# Tuning a nanobody against a cadherin-like beta sandwich protein

Target sequence: MTDLMVKKPADVLDYDVDFARWLTSPDRLSGATSIITNSTAVVDRTEYTDTNAKVWISGGMLGETATVTVTVTTQEGRTKQFVFNLKIKECH

Starting nanobody: QLQLVESGGGLVQAGGSMRLSCAASRNDDFVQMGWHRQAPGKQRELVAKIVLDKTYYADSVKGRFTISRDNTKNTVYLQMNSLKVEDTAVYYCAAYDLTRGRRYWGQGTQVTVSS

Modelled complex:
Amino acid sequence: MTDLMVKKPADVLDYDVDFARWLTSPDRLSGATSIITNSTAVVDRTEYTDTNAKVWISGGMLGETATVTVTVTTQEGRTKQFVFNLKIKECH
Amino acid sequence: QLQLVESGGGLVQAGGSMRLSCAASRNDDFVQMGWHRQAPGKQRELVAKIVLDKTYYADSVKGRFTISRDNTKNTVYLQMNSLKVEDTAVYYCAAYDLTRGRRYWGQGTQVTVSS
């Protein structure tokens, strides 16, 4: 899995994370939160379905590499984190 | 639901200092909090944020502005020193509400820097 994504400063974009292969039926996501470190980019919201989390991100300054940490919880009490990097670029 | 109340804005001369405060209606100590500003004719931009115990600043304010929080009062502060005319803007407090999974905004406070 590559842990590097890209974004322009003015973009407001969603990043989707699929937890289905980690989940064991009938367990399902019951919560999702996100934080961003190493960058001025911010989380606008984190949405989730039974199997996926979607994080919406805005901002950031050119040249930053943000670390995005998505933490999900499940109905049965499990917790998992997914971490990816987000490079803030103007041209790509 | 989360409510954010800013205070401390107003008129200040260039070179002066001002402290903004933002009180949250709930104690969400692991909530990401910060300050944004919007000058006339410009997009709202991040000024500073605090995530856990780490702080992050826009390049235009580094060395002049300091974000901090008081864990006992549900309050985040923005200390603004060496103010410039270009710092004139409406300043908005923002916080990420973990229960609702989204960012919330205060009503904004006007900061005007005169020469």

The target is a cadherin-like beta sandwich domain-containing protein from Hyphomicrobiales, or possibly one domain of it. The site centres on two target strands, A32 to T37 and V42 to T46, and the loop between them. Initially, the nanobody's CDR1 meets the first strand, CDR2 reaches the loop, and CDR3 pairs backbone to backbone with the second strand.

All structures and binding outcomes here are computer predictions from a model's assessment of the interface, not measurements. Each mutant is built on the parent, the best design so far. Residues belong to the nanobody unless marked as the target's.

## Mutant 1: Q32L, Y57N, Y96N

Predicted affinity decreases sharply, and no reliable complex emerges. In the parent, Q32 hydrogen-bonds to the target S34 backbone, while Y96 rests on target V43 and bonds to target T46. Leucine lacks the amide and asparagine the reach, which may matter more than changing peripheral Y57.

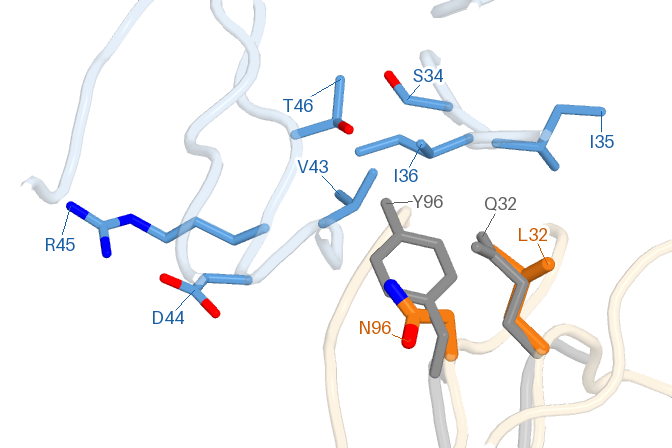
Y96N and Q32L near target S34, I35, V43 and T46, with old side chains gray, new ones orange and target residues blue. Here and below, any dashes link polar atoms that lie close in one sampled model; some don't hold up in repeat predictions, and the text doesn't count them.

## Mutant 2: V51I, G101Q, R103M

These changes are expected to hurt greatly, leaving the binding mode uncertain. V51 only grazes the target, but G101 and R103 pair with the backbones of target T46 and D44. A side chain at 101 may disturb that pairing, and methionine cannot keep R103's salt bridge to target D44.

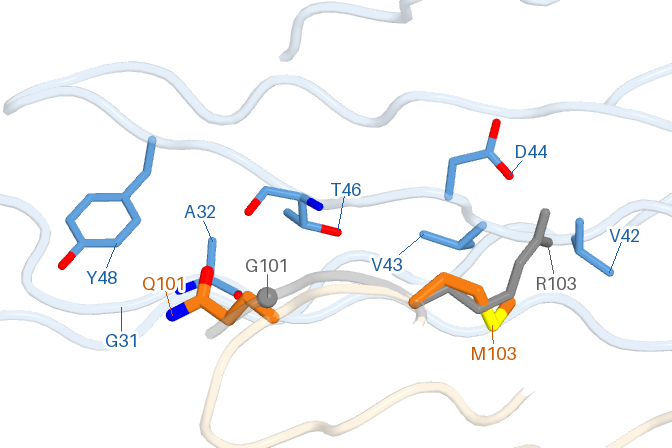
G101Q and R103M near target V42, D44 and T46.

## Mutant 3: Y56I, R103L

The pair is predicted to boost binding and becomes the parent. I56 gives up tyrosine's hydrogen bond to the target N38 backbone, but extends its packing from target T37 and N38 to S39 and T40. L103 trades the salt bridge for packing against target D44 and keeps the backbone bond. Broader packing plausibly outweighs the polar losses, though neither change is tested alone.

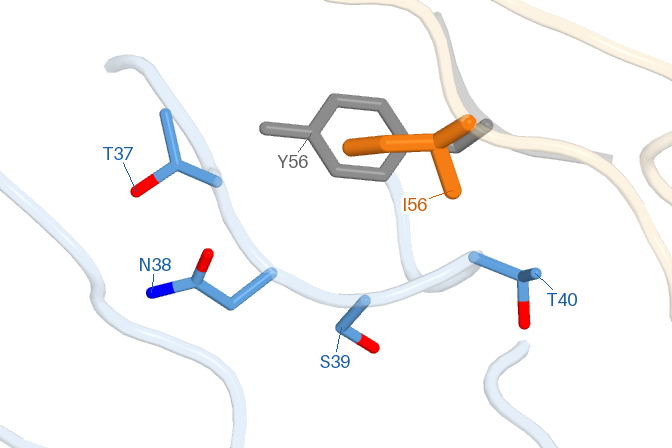
Y56I beside target T37 to T40.

## Mutant 4: V31Y, Y96H

Predicted affinity is much lower, with no dependable pose. The parent's Y96 now links both strands, hydrogen-bonding to target T46 and the target S34 backbone. Histidine may be too short for this span, while tyrosine adds bulk where V31 merely brushes target I35.

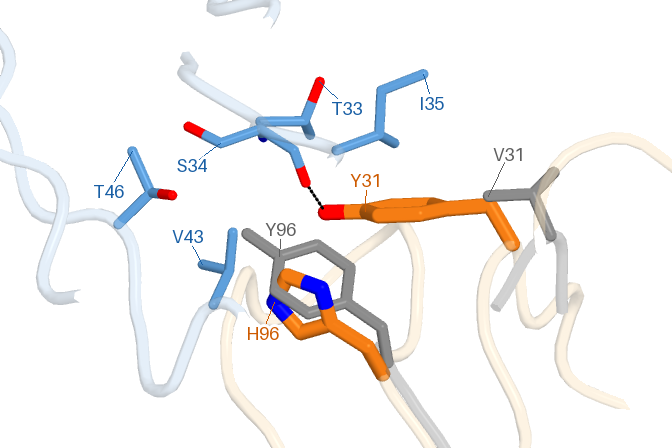
Y96H and V31Y near target S34, I35 and T46.

## Mutant 5: Y57H, L103K

The predicted effect is strongly negative, and the complex is unresolved. Y57 hardly contacts target T40, whereas L103 lies against target D44. Lysine might seem a good partner for that aspartate, but no benefit shows in this combination.

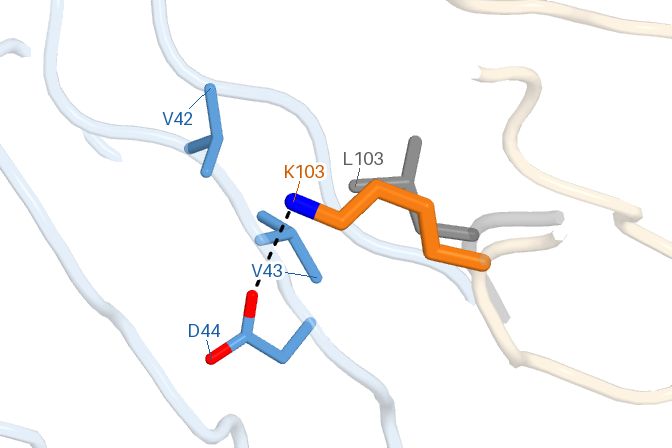
L103K beside target V42, V43 and D44.

## Mutant 6: Q32G, V51L, Y96F

This set is predicted to diminish binding severely, and the nanobody cannot be placed reliably. Glycine removes Q32's amide and phenylalanine removes Y96's hydroxyl, probably costing their hydrogen bonds to the strands. V51L also reshapes a side chain resting on target I35.

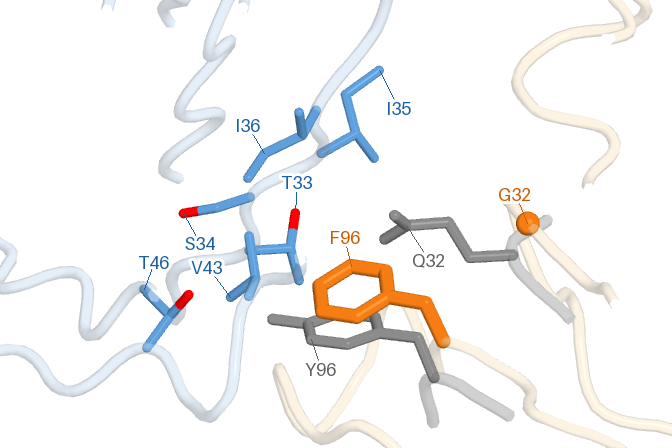
Y96F and Q32G near target S34, I35 and T46.

## Mutant 7: V51I, L52V, R102K

Predicted affinity decreases steeply. In the parent, V51 and L52 sit against target I35, and R102 against target R45. All these changes are conservative, so exact shape may matter, but there is no trustworthy structure to show where.

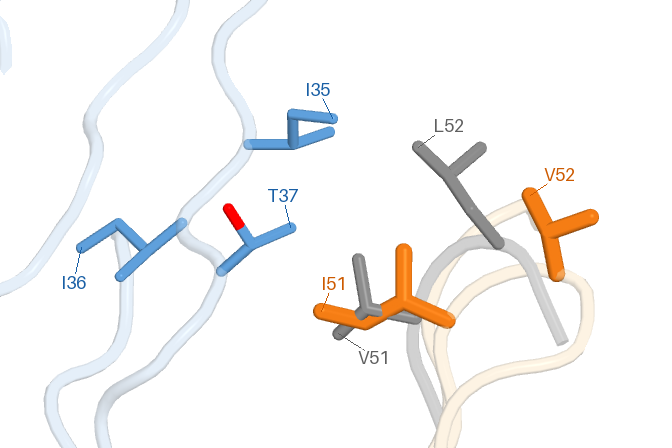
V51I and L52V beside target I35 to T37.

## Mutant 8: M33P, R100E, L103R

The combination is expected to hurt badly and yields no credible pose. M33 and R100 have no lasting target contact, and arginine at 103 bridged to target D44 in the starting design. The contacts do not explain this result.

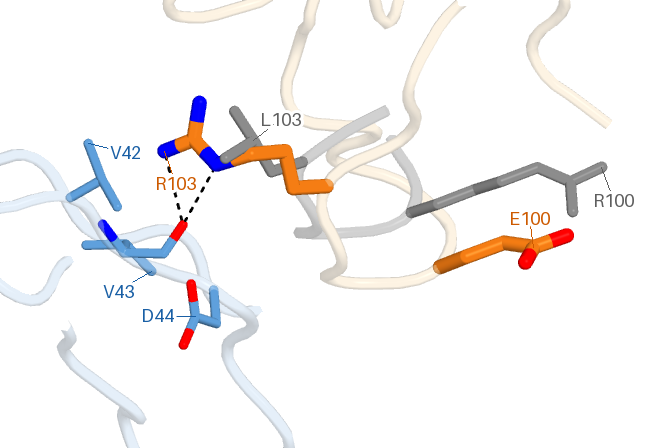
L103R and R100E with target V42 to D44.

## Mutant 9: Y57T, A58M, L103F

Predicted affinity is far lower, and the placement is uncertain. Y57 and A58 only skim target T40, with A58 also near target M61. Methionine at 58, or a rigid ring at 103 beside target D44, could crowd the interface.

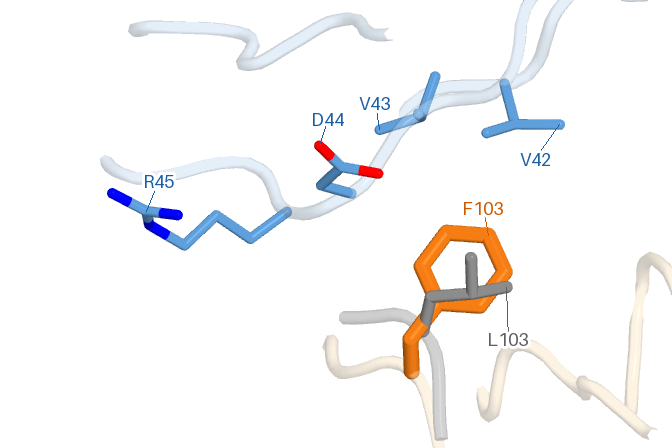
L103F laid onto the parent's pose, near target V42 to R45.

## Mutant 10: M33Y, I56Y, Y96N

The predicted effect is negative. Y56 regains its bond to the target N38 backbone but stops packing against target S39 and T40. N96 loses tyrosine's hydrogen bonds and scarcely reaches target S34 and V43. Y33 makes no steady contact, while unchanged Q32 lets go of target S34 and I35, so the disruption extends beyond the changed residues.

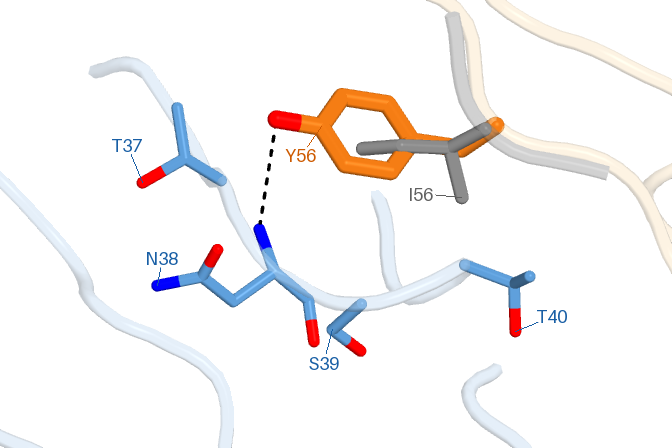
I56Y beside target T37 to T40.

## Mutant 11: R102L, L103N

These changes are predicted to diminish binding greatly, with no convincing complex. The parent's R102 and L103 lie along target R45 and D44. Shortening one and making the other polar may weaken the packing around CDR3's backbone pairing.

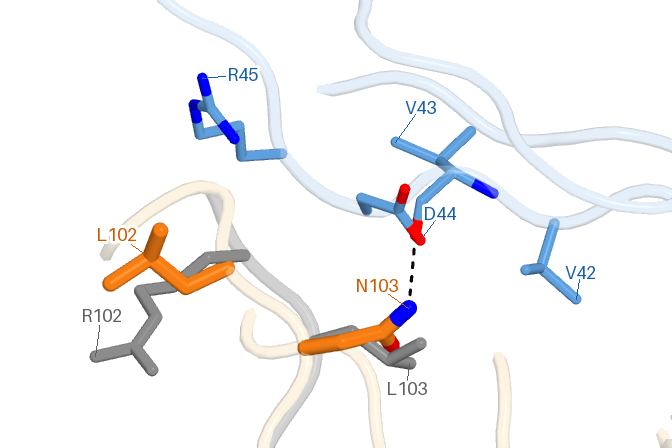
L103N and R102L along target V42 to R45.

## Mutant 12: Q32F, G101Q

Predicted affinity decreases by a wide margin, and no pose is dependable. Phenylalanine cannot replace Q32's side-chain hydrogen bond to target S34. G101Q again accompanies a large loss, suggesting that pairing with target T46 needs glycine's small size or flexibility.

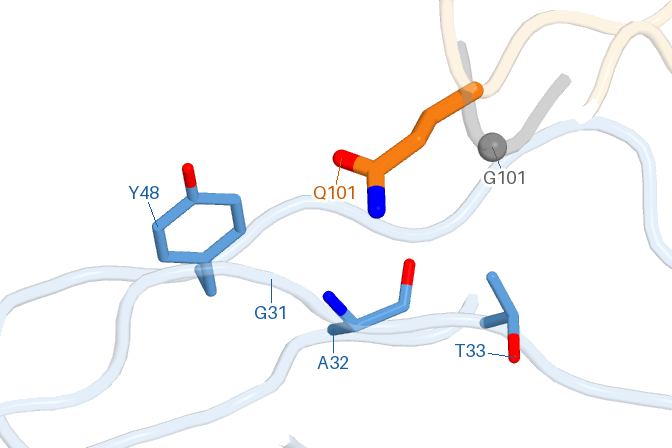
G101Q laid onto the parent's pose, near target G31, A32, T33 and Y48.

## Mutant 13: K49I, L98S, R102K

A large negative effect is predicted, leaving the complex undefined. K49 hydrogen-bonds to the backbones of target I36, S39 and A41, which isoleucine's side chain cannot do. That loss is a likely cause, although L98 against target T33 and R102 against target R45 change too.

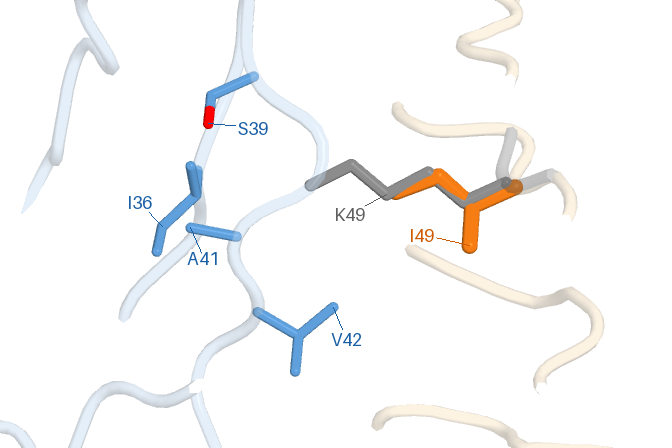
K49I laid onto the parent's pose, near target I36, S39 and A41.

## Mutant 14: Y57F, Y96G, G101K

This mutant has much lower predicted affinity and no reliable placement. Y96G deletes the side chain spanning the strands, and G101K adds a long one where the backbone meets target T46. Both seem more disruptive than removing the hydroxyl of peripheral Y57.

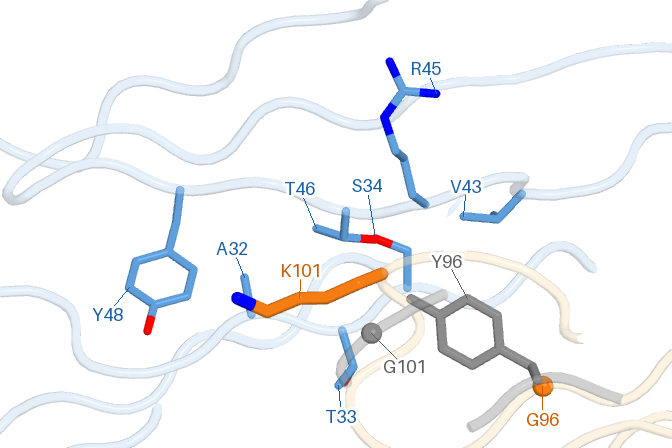
G101K and Y96G laid onto the parent's pose, near target S34, V43 and T46.

## Mutant 15: D29G, V31D, L98T

Predicted affinity increases greatly, and all three changes are carried forward. Position 29 still lacks steady contact, D31 brushes target I35 as valine did, and T98 swaps leucine's packing on target T33 for light contact with target A32 and T33. Unchanged Q32, however, gains a hydrogen bond to the target I36 backbone. The benefit may be indirect, through a shift in CDR1.

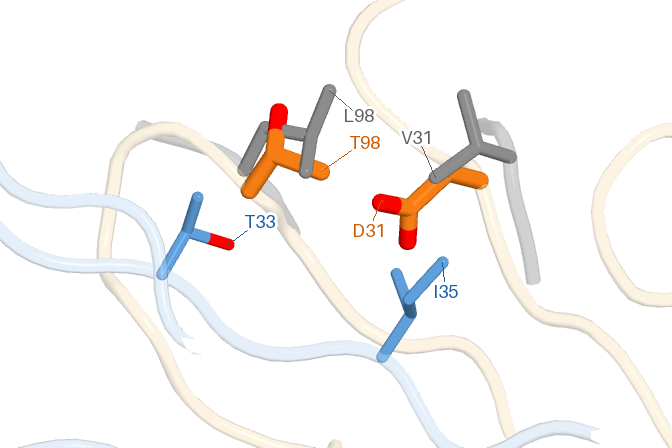
L98T and V31D near target T33 and I35.

## Mutant 16: F30Y, M33P, K54E

These changes are expected to help, and the mutant becomes the parent. Positions 30 and 33 still make no steady contact, while E54 newly grazes target T37 and N38. Elsewhere, Y96 gains packing against target T33 and L103 against target V42. The nanobody may settle more closely, but no single change can be credited.

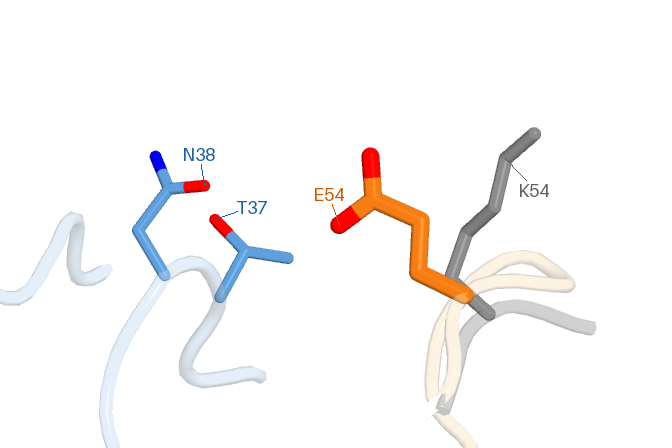
K54E beside target T37 and N38.

## Mutant 17: I56K, Y57N, Y96L

The predicted effect is heavily negative. K56 keeps isoleucine's packing with target S39 and T40 but loses target T37 and N38, and position 57 stays marginal. L96 loses tyrosine's hydrogen bonds and only skims target S34, V43 and D44, suggesting that hydrophobicity alone is insufficient there.

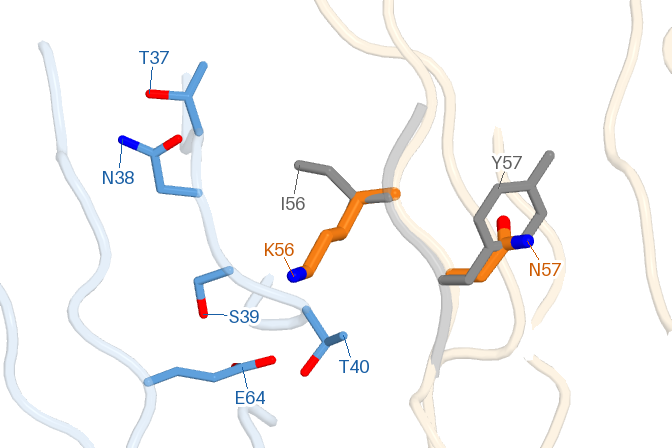
I56K and Y57N near target T37 to T40 and E64.

## Mutant 18: T98D, T99D, R100E

Predicted affinity is lower, so the parent stays. Position 98 still touches target T33 only lightly, positions 99 and 100 remain without steady contact, and L52 gains packing against target T37. These contacts do not explain the loss, though adjacent negative charges might distort CDR3.

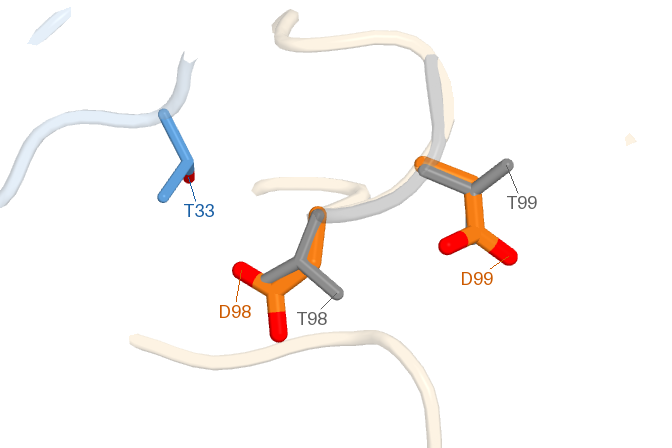
T98D and T99D near target T33.

## The resulting design

Mutant 16 is the best overall, with far higher predicted affinity than the start and a confidently modelled interface. It carries D29G, F30Y, V31D, M33P, K54E, Y56I, L98T and R103L.

Final sequence: QLQLVESGGGLVQAGGSMRLSCAASRNDGYDQPGWHRQAPGKQRELVAKIVLDETIYADSVKGRFTISRDNTKNTVYLQMNSLKVEDTAVYYCAAYDTTRGRLYWGQGTQVTVSS

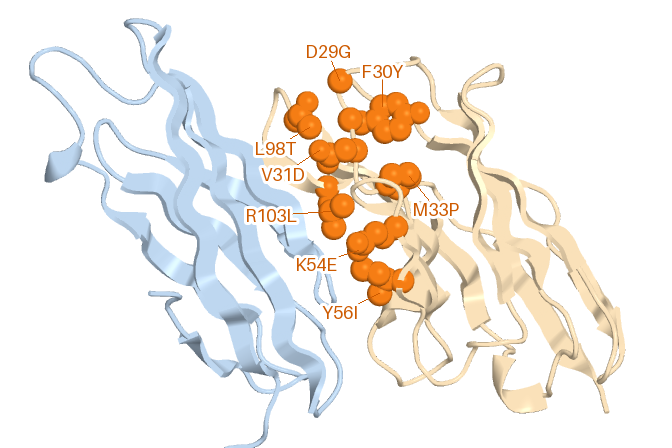
The final complex, with the target pale blue, the nanobody pale orange and side chains that differ from the start as orange spheres.

## What this target wants

The predictions favor a binder that satisfies the target's exposed backbone. Glutamine at 32 bonds to the first strand, lysine at 49 bonds in and around the loop, and tyrosine at 96 spans both strands with its ring and hydroxyl. Glycine at 101 and leucine at 103 pair with the second strand, with R102 lying against target R45.

Around these bonds, the predictions favor aliphatic packing: V51 and L52 on target I35, I56 along target T37 to T40, and L46 on target T40 and V42. Framework H36 and D59 add contacts with target V42 and M61, respectively.

They disfavor replacing Q32, K49 or Y96, adding a side chain at 101, or making 98 to 100 all acidic. Even conservative changes at 51, 52 and 102 accompany large predicted losses, whereas some sets of peripheral changes, particularly around CDR1, bring gains. Because every mutant combines changes, these preferences for individual positions remain inferences.